# Nanobody substitutions against a bacterial CoA-binding protein

The target was a bacterial CoA-binding protein, or possibly one domain of it.

Target sequence: MFISPSDSDIKNLLSTAKTIAIVGLSPRTERPSNGVARYLIEAGYRIIPVNPGQSEILSLKCYADLSEVGEKVDIVNVFRRAEDTPGIVEMAAAYNAPAVWLQQGIISQKSAEIAHRTGMFFIMDRCIKIEHQRLAIGITKSS

Starting nanobody: DVQLQASGGGSVQAGGSLRLSCVASQNISDFDRLGWYRQVPGSQRERVALIFYGIIAYAGSVEGRFTISRDNAKNSIYLQMNNLKPEDSAVYYCRAVNDRSYWGQGTQVTVSS

In silico complex, binder last:
């Protein structure tokens, strides 16, 4: 049974991660994945687009799949239909990624089982932008 | 170049415990990720435990039984393995990652039923 991570664990992940690969990042500015990517770039993350049909997105080199990236990735953030995510999570595990994050509206128990078996930190059905804002990442409370 | 020296393997009966150690040739605080992997002959290496950015993750097959830890003063990474099962038998490798990935030479763990 999948149990969502605590706010403390999510805050720790978002406060310390540096590089996020976004699988299914769209070049179209009206698509949610594009807006999320722009937010994360502005927040200071290094973004690596992964989308087979594109060579460049947001002025960043885009890779056909995760295996071609060639550098370490802290979070694999996924914008794909739930039925397509188990294969992506298997690829993230083979890439030795420490964390996989399925976006809001994407629920896959099979993906959760793969992540658990392979020892990856796993989040699903959450928007990484909304969580980053909600948890006030990089904002210190006034005392 | 970074050297990782793994030790602590051995033979135990099911239900037993072992503690693996991995000593690094430089400060382990220089690495973003520290982990333990295992490999059974004929299979790919699988990650069993990872420390990254203050988060610890375990493979489900070992969660609750294995504990990864570090001692920066000794430049050491540990894997405490409790309630061992025959399926835990493998060569265990430590790994450290910064801009590059470094592997220890492995230490054999054999669990008999």

Numbering runs sequentially along each chain rather than following an antibody scheme. The site on the target took in helical residues around L13, T16 and H116, loops bearing K18, K72–D74, N96–P98 and G119, and the strand residues A99 and F121.

All structures and binding effects here were computed, and only experiments could confirm them. Each candidate was built on, and compared with, the best design so far, called the parent sequence.

## A57V

A57, in the nanobody's CDR2, only grazed the target's G119 and F121. Replacing it with valine was predicted to boost binding greatly, and A57V entered the parent sequence. V57 packed against both residues, probably filling space that a single methyl group had left open. Elsewhere, the binder's R33 gained a hydrogen bond to the backbone of target N96.

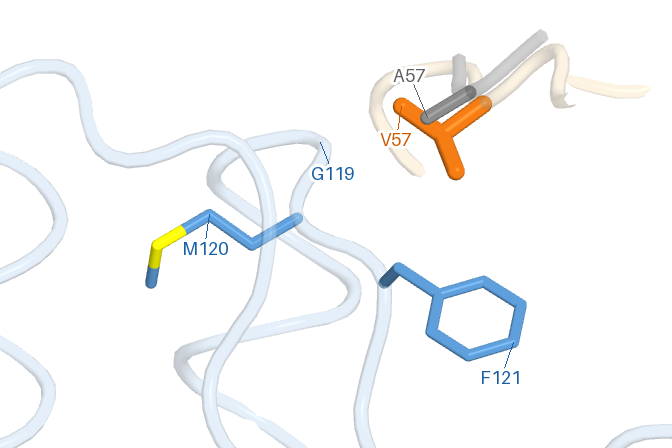
A57V beside target G119, M120 and F121, with the old side chain in gray, the new one in orange and target residues in blue. Only one of the repeated predictions is pictured each time, with dashes for its possible hydrogen bonds; the discussion ignores those that don't recur across predictions.

## L50Y/F52Y

Both CDR2 residues rested on the target's P98, and F52 also met L13 and F121. With two tyrosines, predicted affinity decreased sharply. Y50 stayed on P98 and hydrogen-bonded to its backbone, but Y52 retained only L13. Hydroxyl groups may have been costly in this nonpolar patch, though neither substitution could be blamed individually.

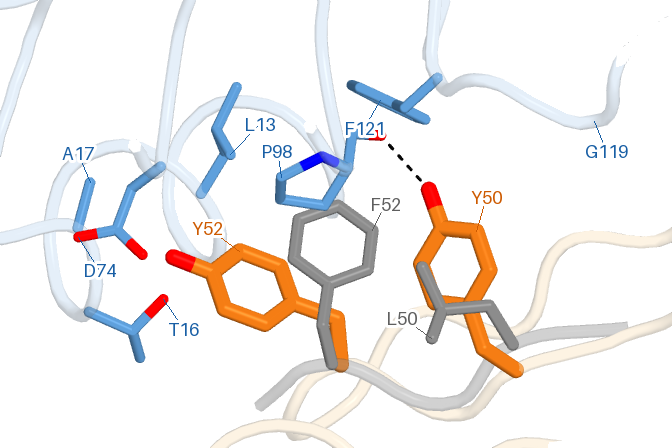
L50Y/F52Y near target L13, P98 and F121.

## R33W/N98D

In CDR1, R33 packed on the target's K72 and P98, bonded to the V73 and N96 backbones and formed a salt bridge with D74, but its charge lay close to that of K72. The binder's N98, in CDR3, had a backbone hydrogen bond to K72. The pair was predicted to strengthen binding, and both substitutions were carried forward.

W33 packed on K72, V73 and P98 and hydrogen-bonded to D74, while D98 hardly reached K72. The binder's D32 gained a salt bridge to K18 and packing on K72, and Y53 reached A17. Exchanging a repelled cation for a broad ring was a plausible explanation, but neither substitution was tested alone.

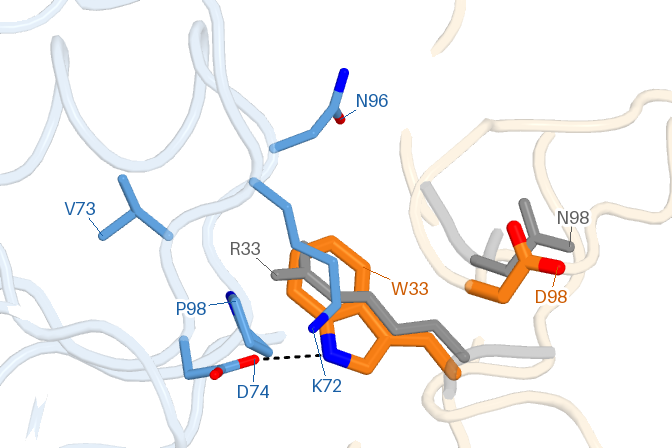
R33W/N98D with target K72, V73, D74, N96 and P98.

## W33Y/V57I

W33 lay across the target's K72, V73 and P98 and bonded to D74, while V57 now covered G119, M120 and F121. This candidate left predicted affinity essentially unchanged and was not adopted. Y33 kept the K72, P98 and D74 contacts and bonded to the V73 backbone, and I57 touched the same residues as valine. The binder's Y37 and R95 picked up target N96, but D32 lost its bridge to K18. Both replacements seemed to preserve the relevant chemistry, although offsetting effects were possible.

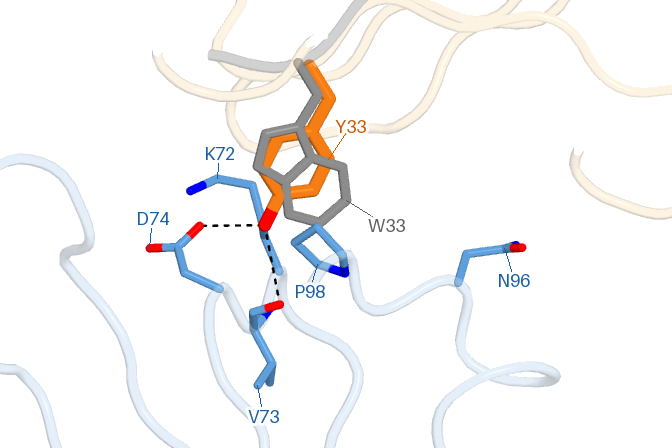
W33Y beside target K72, V73, D74, N96 and P98.

## W33E/F52H

These two binder rings shared the target's P98, with W33 extending to K72–D74 and F52 to L13, A99 and F121. Glutamate and histidine together were predicted to weaken binding severely. No reliable pose emerged, so new contacts could not be assigned. An acid near D74 and a polar ring in a hydrophobic patch were both conceivable liabilities.

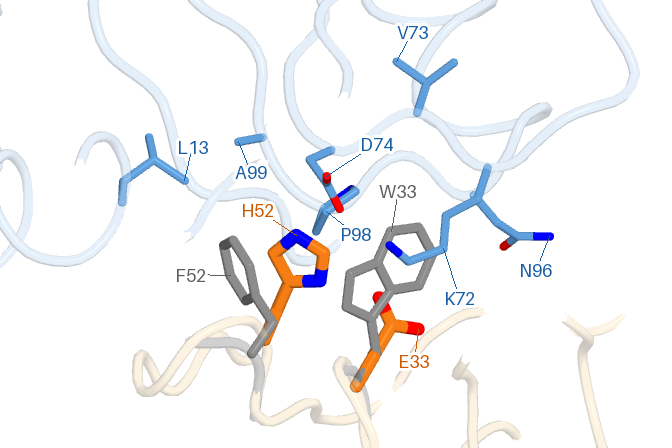
W33E/F52H laid onto the parent pose, near target L13, K72, D74 and P98.

## W33V

Valine alone replaced the indole that spanned target K72, V73, D74 and P98. Predicted affinity decreased steeply, and the complex could not be modelled with confidence. Hydrophobicity was apparently not enough: arginine, tryptophan and tyrosine all offered reach and a hydrogen-bond donor for D74, and valine offered neither.

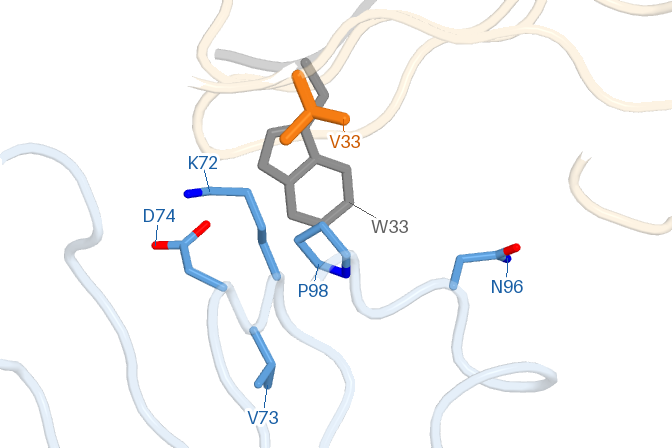
W33V with target K72, V73, D74, N96 and P98.

## L50W

The binder's L50 had packed against target P98. Tryptophan here was predicted to diminish binding greatly. W50 still met P98 but added no partner. The contacts did not explain the loss, though crowding by a large ring would also fit the L50Y/F52Y result.

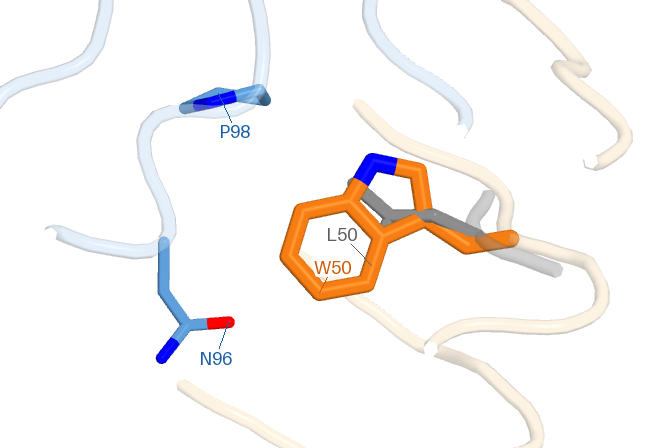
L50W near target N96 and P98.

## D32E

D32, in CDR1, formed salt bridges with the target's K18 and K72 and also packed on K72. Lengthening it to glutamate was predicted to weaken binding. E32 kept both bridges but lost the packing, while W33 gained some against D74. Since the charge was preserved, the shorter acid probably fitted the lysines more snugly.

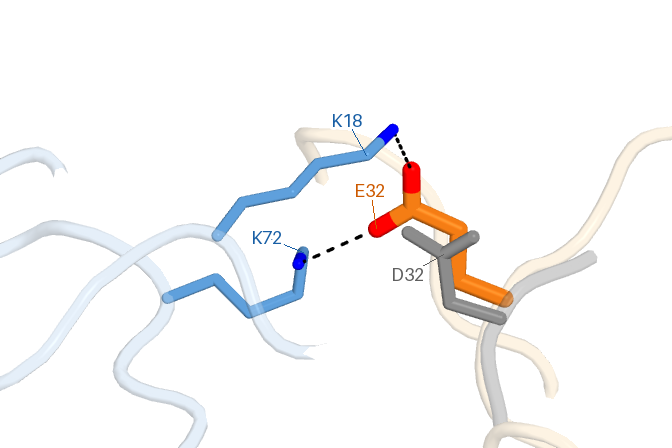
D32E with target K18 and K72.

## D98H

The binder's D98 made only glancing contact with target K72. Histidine produced no appreciable change in predicted affinity, and the parent sequence stood. H98 was just as peripheral, suggesting that the acid contributed little.

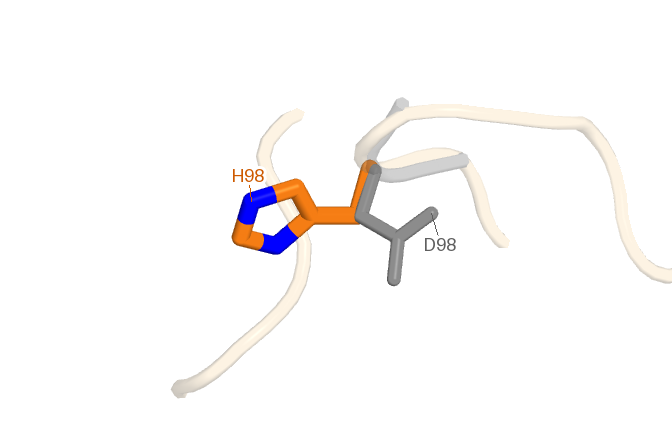
D98H, with no target residue near enough to draw.

## V57H

V57 sat against the target's G119, M120 and F121. Histidine was predicted to diminish binding drastically and gave no dependable pose. Given the results with alanine, valine and isoleucine, this spot seemed to suit a branched aliphatic group better than a tiny one or a polar ring.

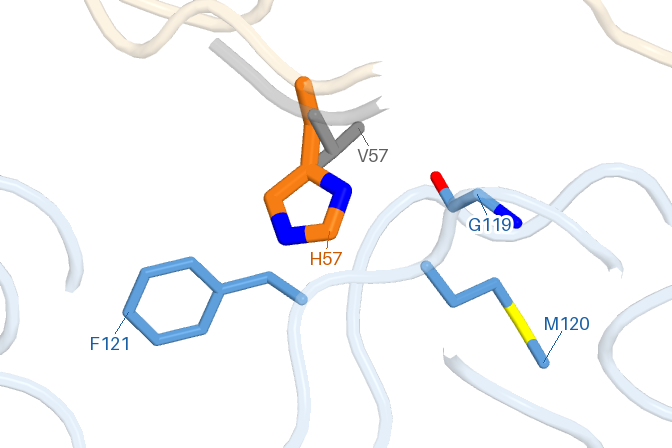
V57H beside target G119, M120 and F121.

## L50P/Y53W

L50 contacted target P98, while Y53, also in CDR2, packed on T16, A17 and D74 and hydrogen-bonded to K72 and D74. Predicted affinity decreased heavily for the double substitution, and its binding geometry was uncertain. Proline may have distorted the nanobody's strand, or tryptophan may have failed to replace the tyrosine's hydrogen bonds.

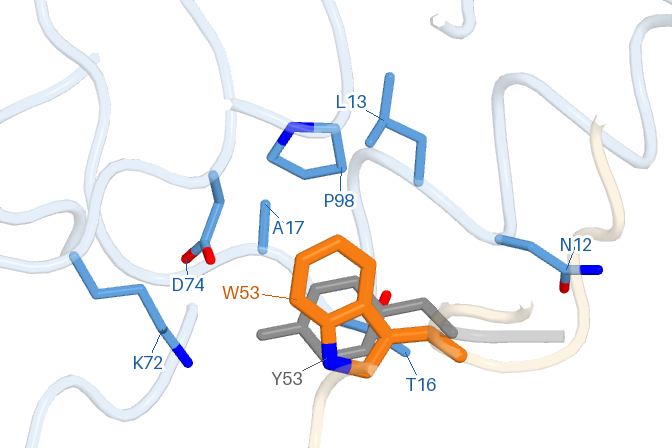
Y53W near target L13, T16, A17, K72 and D74.

## Y53L/I55S

Y53 linked the target's T16 and A17 to K72 and D74, and its CDR2 neighbour I55 packed on L13 and F121. This pair was predicted to weaken binding substantially. L53 kept T16 and A17 but lost the hydrogen bonds, and S55 traded its packing for a bond to target N12. That new bond probably could not repay the combined losses.

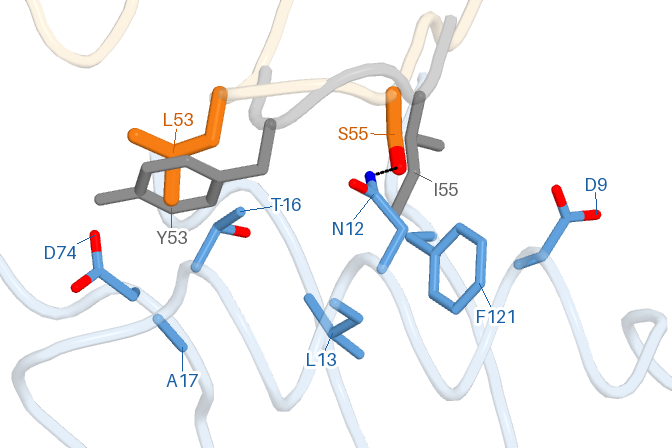
Y53L/I55S near target N12, L13, T16, A17, D74 and F121.

## D32I/A59S

D32 paired with the target's K18 and K72, whereas A59, in CDR2, only brushed H116, R117 and G119. A large decrease in predicted affinity followed, with no trustworthy pose. Removing the acid was the likelier cause, although A59S could have contributed.

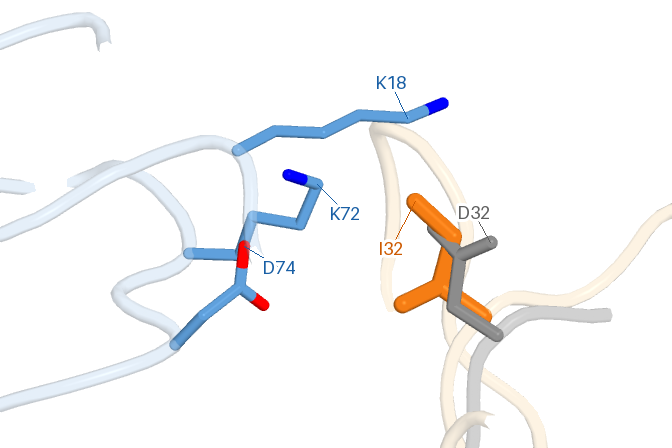
D32I beside target K18, K72 and D74.

## D32T

Here threonine alone replaced the aspartate that bridged target K18 and K72. It was predicted to diminish binding markedly. T32 lost both salt bridges and scarcely touched K72. Set against the milder cost of glutamate, this suggested that charge mattered more than exact length.

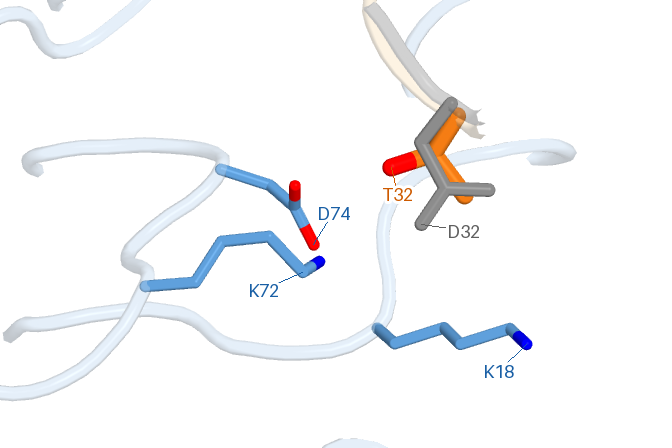
D32T with target K18, K72 and D74.

## D98R

This substitution reversed the charge of the binder's D98, at the fringe of target K72. Predicted affinity stayed about level, so the aspartate remained. R98 also barely met K72, and W33 gained packing on D74. Such indifference to charge hinted, without proving it, that R33W had supplied the earlier gain from R33W/N98D.

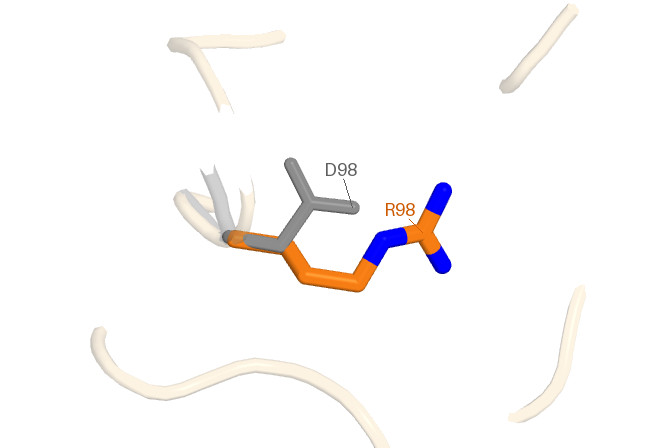
D98R, with no target residue within drawing range.

## D32W/A59P

D32 held the two target lysines, and A59 lay loosely beside H116, R117 and G119. The candidate was predicted to weaken binding greatly. P59 packed on G119, but W32 merely skimmed K18 and K72. Lost salt bridges again offered an explanation, though proline's effect could not be separated.

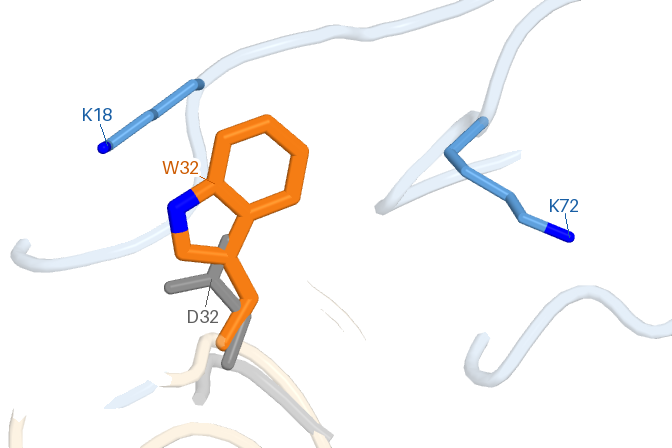
D32W near target K18 and K72.

## What the target wants from a binder

The best design carried R33W/A57V/N98D. It had a confidently modelled interface and much higher predicted affinity than the starting nanobody.

Its sequence: DVQLQASGGGSVQAGGSLRLSCVASQNISDFDWLGWYRQVPGSQRERVALIFYGIIVYAGSVEGRFTISRDNAKNSIYLQMNNLKPEDSAVYYCRAVDDRSYWGQGTQVTVSS

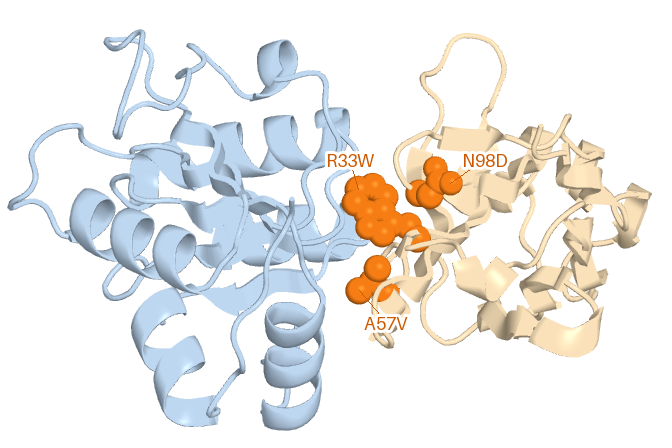
The final complex, with the target in pale blue, the binder in pale orange and side chains that differ from the start as orange spheres.

The predictions favored a short acid at binder position 32, facing the target's K18 and K72, and at 33 an aromatic ring able to cover K72 and P98 while hydrogen-bonding to D74. Position 57 suited valine, and probably isoleucine, against G119–F121.

They also favored retaining the binder's L50, F52 and I55 over the nonpolar surface of target L13, P98 and F121, and Y53 for its bonds to K72 and D74, although the evidence for 52, 53 and 55 came only from paired substitutions. Framework residues R47, G60 and E63 supplied further hydrogen bonds but were never varied. Binder position 98 tolerated either charge.

The changes to avoid, by these predictions, were losing the acid at 32, shrinking 33, putting a bulky ring at 50 and introducing polar groups into the hydrophobic CDR2 face.